Q: The site on this target, a phage gp6-like head-tail connector protein, mixes exposed hydrophobic side chains with acidic and basic ones, across helices and loops. How does a nanobody cover the greasy parts while accommodating the charges?

The target sequence is: MTDFVTLKEVKDHLRRYIDEENDWLEDTISDASATVLDYVKGHRDEFIDEKGELIEGAALRRVRRGTLALIAVLDRIRAGEDKTAFPDGDLPFSVKAILRTLHVPTII

The starting nanobody is: QVQLVESGGGLVQAGGSLRLSCAASGRTFRLLVVGWFRQAPGKERDIVAAINRSGRSTYYADSVKGRFTISRDNAKNTVYLQMNSLKPEDTAVYYCNAAVLNTETFELYRSWGQGTQVTVSS

A model of the two together, with the target as the first chain:
Amino acid sequence: MTDFVTLKEVKDHLRRYIDEENDWLEDTISDASATVLDYVKGHRDEFIDEKGELIEGAALRRVRRGTLALIAVLDRIRAGEDKTAFPDGDLPFSVKAILRTLHVPTII
Amino acid sequence: QVQLVESGGGLVQAGGSLRLSCAASGRTFRLLVVGWFRQAPGKERDIVAAINRSGRSTYYADSVKGRFTISRDNAKNTVYLQMNSLKPEDTAVYYCNAAVLNTETFELYRSWGQGTQVTVSS
């Protein structure tokens, strides 16, 4: 499974450096990367080569930004910062907006 | 949208146990991170425990470590909180909250349950 961001990048994004969180954050990186890849899979060849390595460029930069945004959403549930911030049905728009140009709907 | 329904709350004596359930229902969804939160009278809502999608990673607030266990059954779209060695300070309304993915649209959103009361008597 290809991870799009590193643990250090996530800690920098969250501005939090607690080693006890490493296992949680690494699993969250894996979950978020898989979710983002499913969303943008129609453009996979723009940011993943035939060897499975990442291709630097505008597509990868968007994928990394979207992955970080999703991780922040998932982390806020664990951190308890959602006490009053997300009423029922509230959607964190930024993840989908960041990735919209990389999404291709399945054609049946 | 997904609906989350908590159950399993009630009145229990100190030292007792309860098992809470958070059942998700709806169409075309996947639960990602799920957390249990609680709110005691006059206090803010606080995190109790959280679990990732695979169930391999969990988080517990210090006040419940060793006493509470979070688990999930993805086939039933249900998350559990096993609460052992209950104390009067565990008295609160317990809520589940999930990051939810719509598997048709790939929209990500958050959903809260309505809460279930846990009362621990001395």

A: Single mutations probe that, each made on the current lead, meaning the best design so far. All structures and outcomes here are computed by a model, and none is measured. Numbering is sequential along each chain, with no antibody scheme applied.

Q: Take p.Leu32Pro, in CDR1, where the leucine rests against target Leu74. Which is predicted to bind more tightly, this variant or the starting design?

A: The starting design, which stays the lead. The proline variant has no reliably modelled position on the target. Proline shortens the hydrophobic reach and constrains the backbone, and either could unsettle the loop.

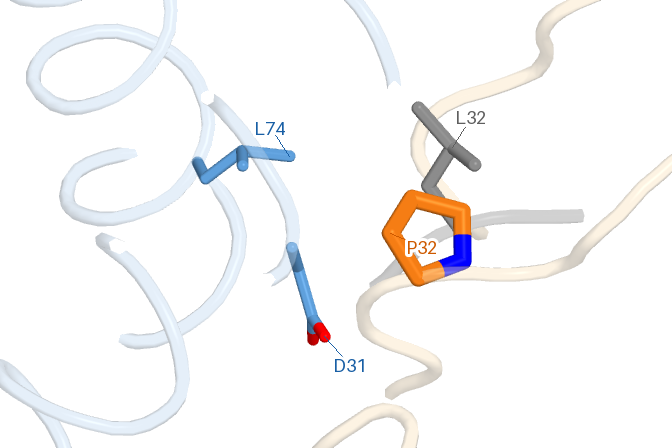
The p.Leu32Pro site near target Asp31 and Leu74, with the old side chain gray, the new one orange and target residues blue. The close-ups each come from a single predicted structure, whose polar contacts are dashed; the text follows the consensus of the predictions, so the two can differ.

Q: In CDR2, Asn52 touches target Trp24 and hydrogen-bonds to Asp27. How does p.Asn52Thr fare in the predictions?

A: It fares better and becomes the current lead. Threonine keeps both interactions and also fits against Asp27, while binder Arg53 and Ser57 gain backbone hydrogen bonds to target Asp31 and Asp27, respectively. Its compact, branched shape probably seats the loop more closely.

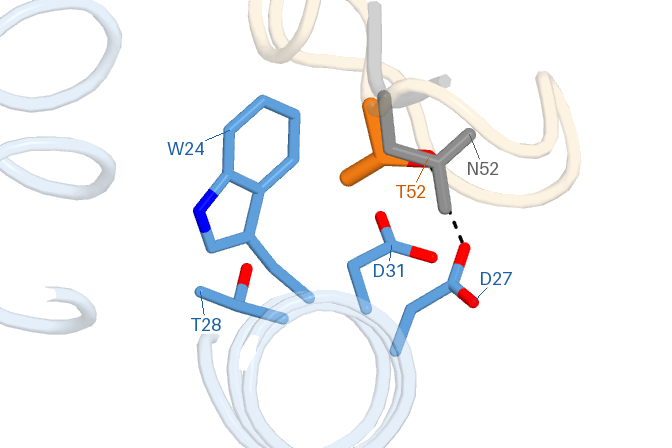
The p.Asn52Thr site with target Trp24, Asp27, Thr28 and Asp31.

Q: Ala50, also in CDR2, lies against target Trp24 and Arg78. Is p.Ala50Ile worth pursuing for predicted binding?

A: No, it is far worse, and the model finds no convincing arrangement for the complex. The space beside Trp24 is probably too tight for isoleucine.

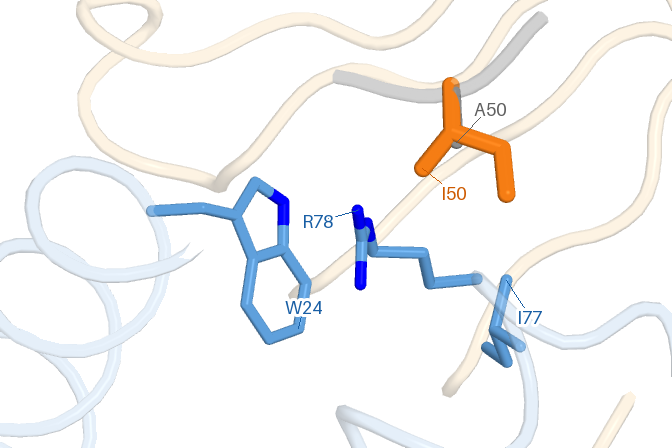
The p.Ala50Ile site with target Trp24, Ile77 and Arg78.

Q: In CDR3, Ala99 only grazes target Leu74 and Ile77. Is p.Ala99Ile a predicted upgrade?

A: Yes, and it joins Thr52 in the current lead. Isoleucine reaches target Leu74 and Leu91, apparently filling a hydrophobic gap. Nearby contacts shift too: binder Tyr59 meets target Trp24, and binder Ile47 meets target Arg78 as Ala50 leaves it.

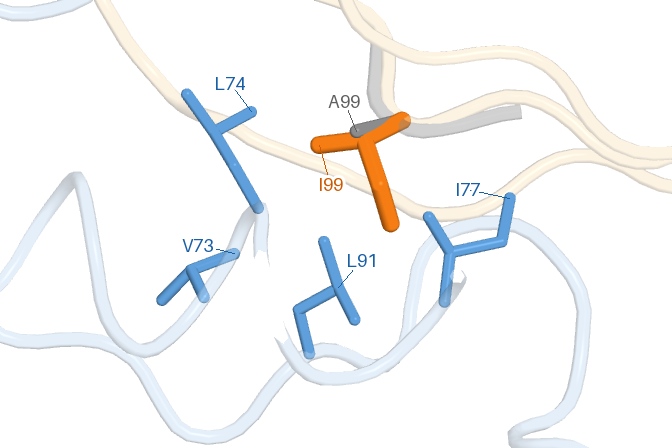
The p.Ala99Ile site with target Val73, Leu74, Ile77 and Leu91.

Q: Arg110, in CDR3, forms a salt bridge with target Asp82, touches Phe86, makes a backbone hydrogen bond with Gly89 and sits near the like-charged Arg76. Which is expected to bind more tightly, p.Arg110Val or the current lead?

A: Neither; they look equivalent, so arginine stays. Valine keeps the backbone bond and nestles against target Phe86, Pro87 and Leu91. New hydrophobic contact and less charge repulsion may offset the lost salt bridge.

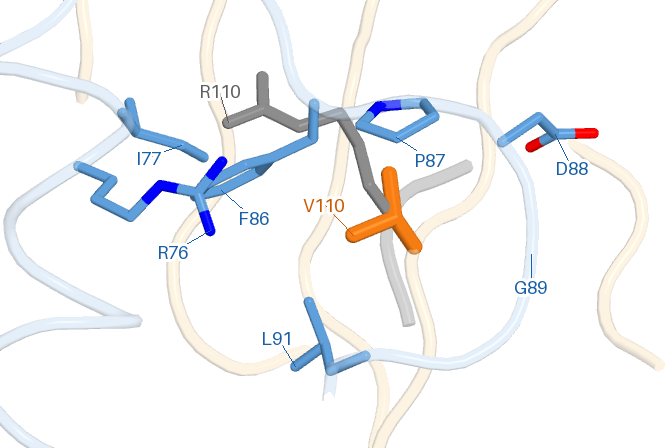
The p.Arg110Val site with target residues including Arg76, Phe86, Pro87, Gly89 and Leu91.

Q: How does p.Arg110Tyr, replacing that same arginine beside target Asp82 and Phe86, fare in the model?

A: About equally, and the lead is unchanged. Tyrosine hydrogen-bonds to target Asp82 and lies against it, Phe86 and Leu91, but lacks the backbone bond to Gly89. This looks like another even trade.

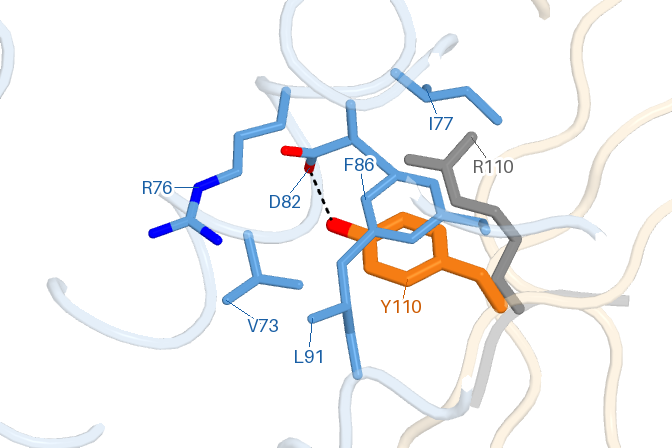
The p.Arg110Tyr site with target residues including Arg76, Asp82, Phe86 and Leu91.

Q: Ala50 now contacts just target Trp24. Is p.Ala50Trp worth pursuing, going by the predictions?

A: No, its modelled binding is far worse, with no dependable placement on the target. Both an aliphatic and an aromatic enlargement fare badly here, which suggests a lack of room.

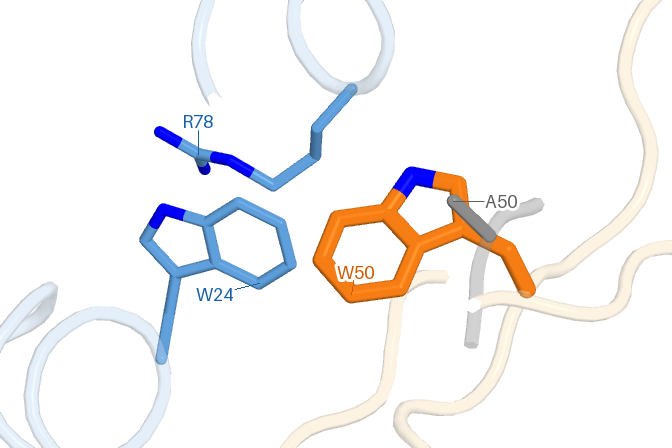
The p.Ala50Trp site with target Trp24 and Arg78.

Q: Arg30, in CDR1, forms a salt bridge with target Asp38. Is the charge reversal p.Arg30Glu a computed upgrade?

A: No, more of a sidegrade, and it is not kept. Glutamate makes no lasting contact with the target, and the salt bridge from binder Arg110 to target Asp82 also goes. Binder Arg53 gains a hydrogen bond to target Thr35. The bridge to Asp38 probably contributes little, as is common for ion pairs exposed to water.

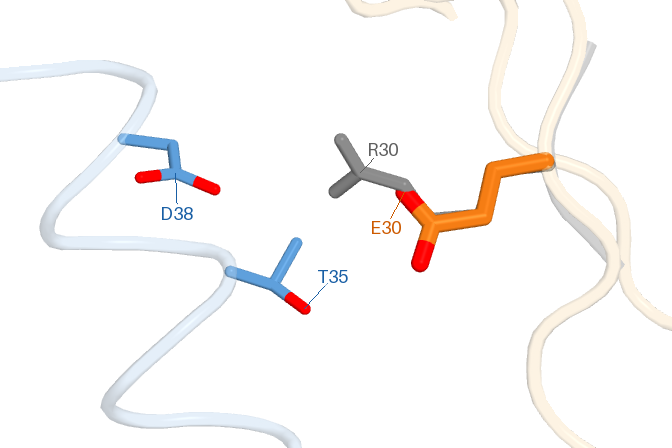
The p.Arg30Glu site with target Thr35 and Asp38.

Q: Arg53, in CDR2, starts out in a salt bridge with target Asp31, but in the current lead holds it through a backbone hydrogen bond. Which has the tighter predicted binding, p.Arg53Met or the lead?

A: The variant, which takes over as lead, carrying Thr52 and Ile99 with it. Methionine preserves the backbone bond and lays its side chain against Asp31, while binder Ile99 gains contact with target Val73. A neutral, flexible chain may fit here without the cost of partly burying a charge.

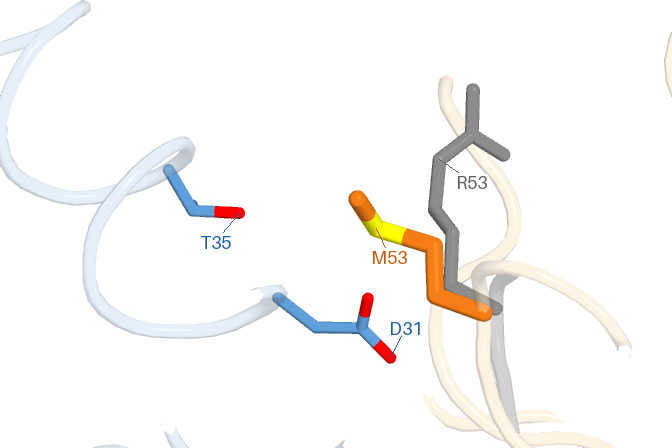
The p.Arg53Met site with target Asp31 and Thr35.

Q: Val33, in CDR1, touches target Trp24, Leu74 and Ile77. How does p.Val33Phe fare in the predictions?

A: Far worse. Phenylalanine keeps Trp24 and Ile77 and reaches Arg78, but loses Leu74. Binder Leu32 also comes off target Leu74, and binder Ile99 off target Val73. The ring seems to prise apart the surrounding hydrophobic cluster.

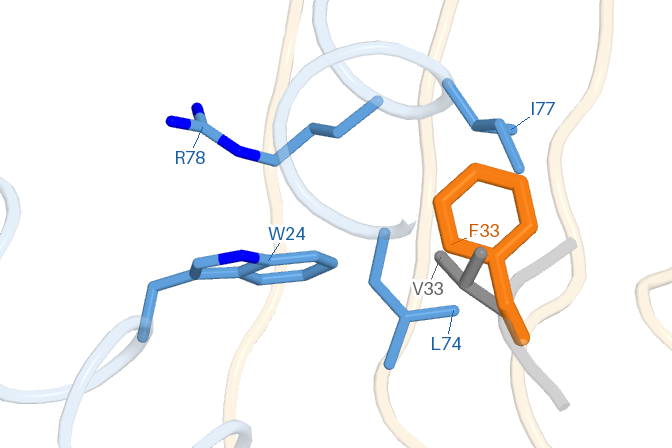
The p.Val33Phe site with target Trp24, Leu74, Ile77 and Arg78.

Q: Ile99 now sits against target Val73 and Leu74. Is the reversion p.Ile99Ala worth pursuing for modelled binding?

A: No, it is worse, so isoleucine stays. Alanine merely brushes target Leu74 and Ile77, and a new contact between binder Tyr109 and target Leu91 does not make up for it. This supports the inference that the gap needs filling.

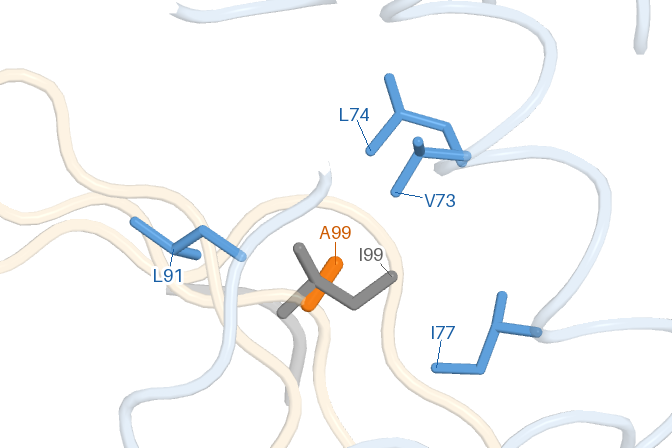
The p.Ile99Ala site with target Val73, Leu74, Ile77 and Leu91.

Q: In the current lead, Thr52 fits against target Trp24 and Asp27. Is p.Thr52Ser an upgrade in the model?

A: No, a downgrade. Serine touches Trp24 and hydrogen-bonds to Asp27 but loses the close fit against it, much like the original asparagine. Since all three residues can make that hydrogen bond, threonine's advantage likely comes from its methyl-bearing branch.

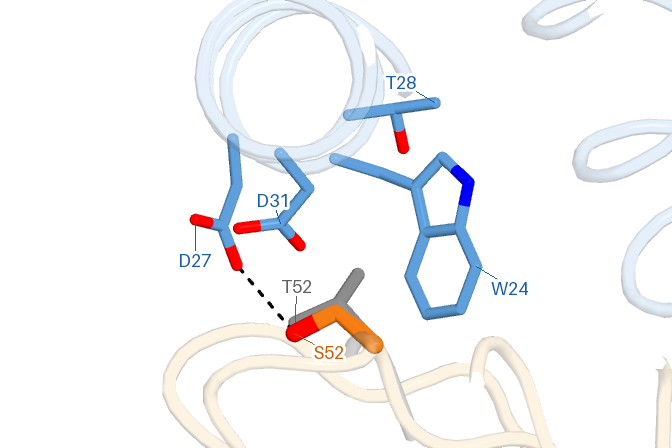
The p.Thr52Ser site with target Trp24, Asp27, Thr28 and Asp31.

Q: Glu107, in CDR3, contacts target Phe93 and Lys96, forming a salt bridge with the lysine. Which is predicted to bind more tightly, p.Glu107Leu or the current lead?

A: They come out about level, and glutamate remains. Leucine only skims Lys96 and picks up nothing in exchange, so the glutamate's contacts appear dispensable.

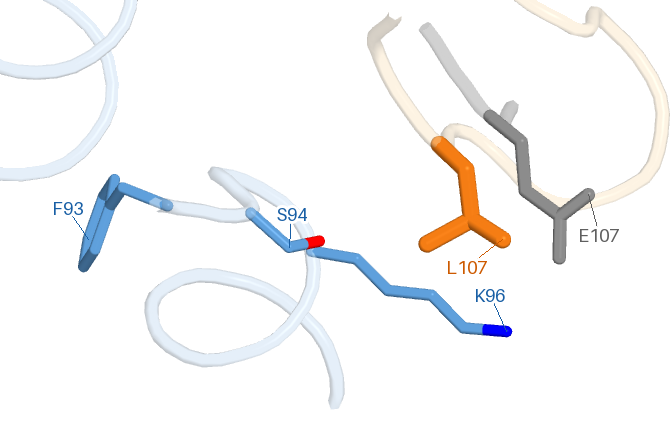
The p.Glu107Leu site with target Phe93, Ser94 and Lys96.

Q: Arg110 by now has only glancing contact with target Arg76, Glu81, Asp88, Gly89 and Leu91. How does p.Arg110Phe fare in the predictions?

A: About equally, so it is not adopted. Phenylalanine settles against target Phe86 and Leu91 and makes the backbone bond with Gly89. The contacts do not explain why that brings no gain, though this target loop may be adaptable enough to accept quite different side chains.

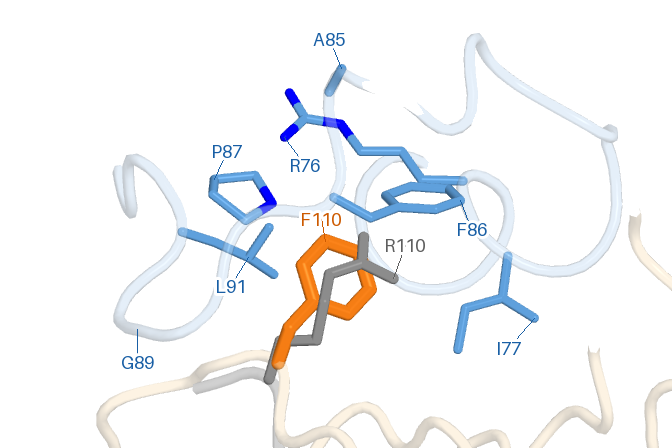
The p.Arg110Phe site with target residues including Arg76, Phe86, Gly89 and Leu91.

Q: With Val33 still against target Trp24, Leu74 and Ile77, is p.Val33Met worth pursuing for predicted binding?

A: No, it is worse, though less so than phenylalanine. Methionine keeps all three partners and adds target Thr28, so extra contact alone is no guarantee of improvement. Valine probably matches the space already, and a flexible chain may be a milder misfit than a rigid ring.

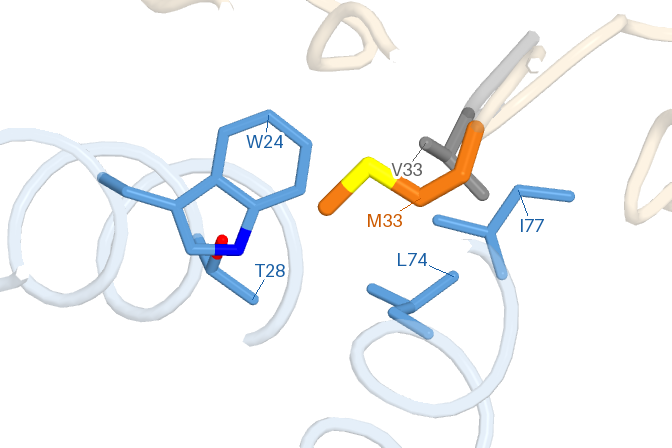
The p.Val33Met site with target Trp24, Thr28, Leu74 and Ile77.

Q: Val34, in CDR1, makes only marginal contact with target Ile77. Is p.Val34Ile a predicted upgrade?

A: No, a large downgrade. Isoleucine is just as marginal against Ile77, and the only new contact is between binder Arg110 and target Asp82, so the interface does not account for the drop. The extra carbon might disturb the nanobody's own core.

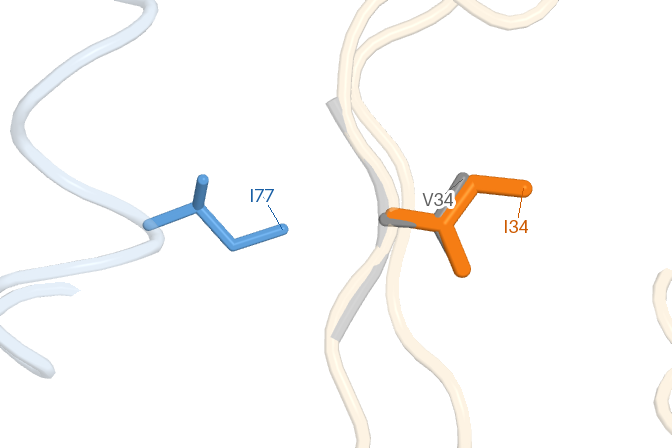
The p.Val34Ile site with target Ile77.

Q: Which design is best overall?

A: The one combining p.Asn52Thr, p.Ala99Ile and p.Arg53Met. Its predicted binding is far better than that of the start, although the modelled interface carries only moderate confidence.

Its sequence is: QVQLVESGGGLVQAGGSLRLSCAASGRTFRLLVVGWFRQAPGKERDIVAAITMSGRSTYYADSVKGRFTISRDNAKNTVYLQMNSLKPEDTAVYYCNAIVLNTETFELYRSWGQGTQVTVSS

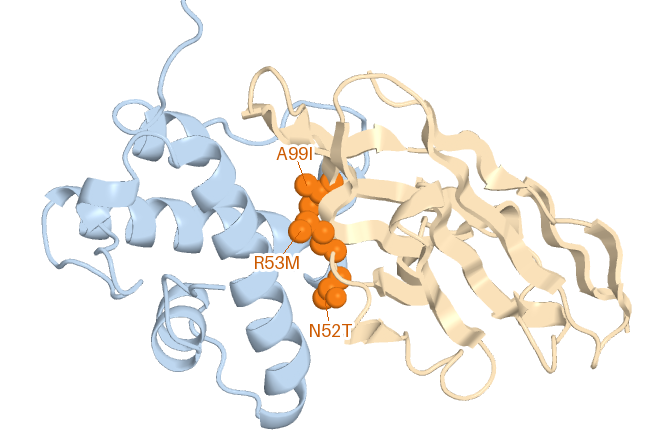
The whole final complex, with the target pale blue, the binder pale orange and side chains that differ from the start as orange spheres.

Q: What does this target want from a binder?

A: The predictions favor a closely fitted hydrophobic center over target Trp24, Val73, Leu74 and Ile77. On the binder, that means leucine at 32, compact valine at 33, small alanine at 50 and the larger isoleucine at 99. Along the acidic helix bearing target Asp27 and Asp31, they favor branched threonine at binder position 52 and neutral methionine at 53, supported by backbone hydrogen bonds from CDR2. Binder Phe106 and Leu108 extend the interface toward target Tyr39 and Leu70, but no variant tests them.

The charges at binder positions 30, 107 and 110 look individually optional, with no predicted gain from the replacements tried. What the predictions argue against is proline at 32, added bulk at 33, 34 or 50, and trimming the side chains at 52 or 99.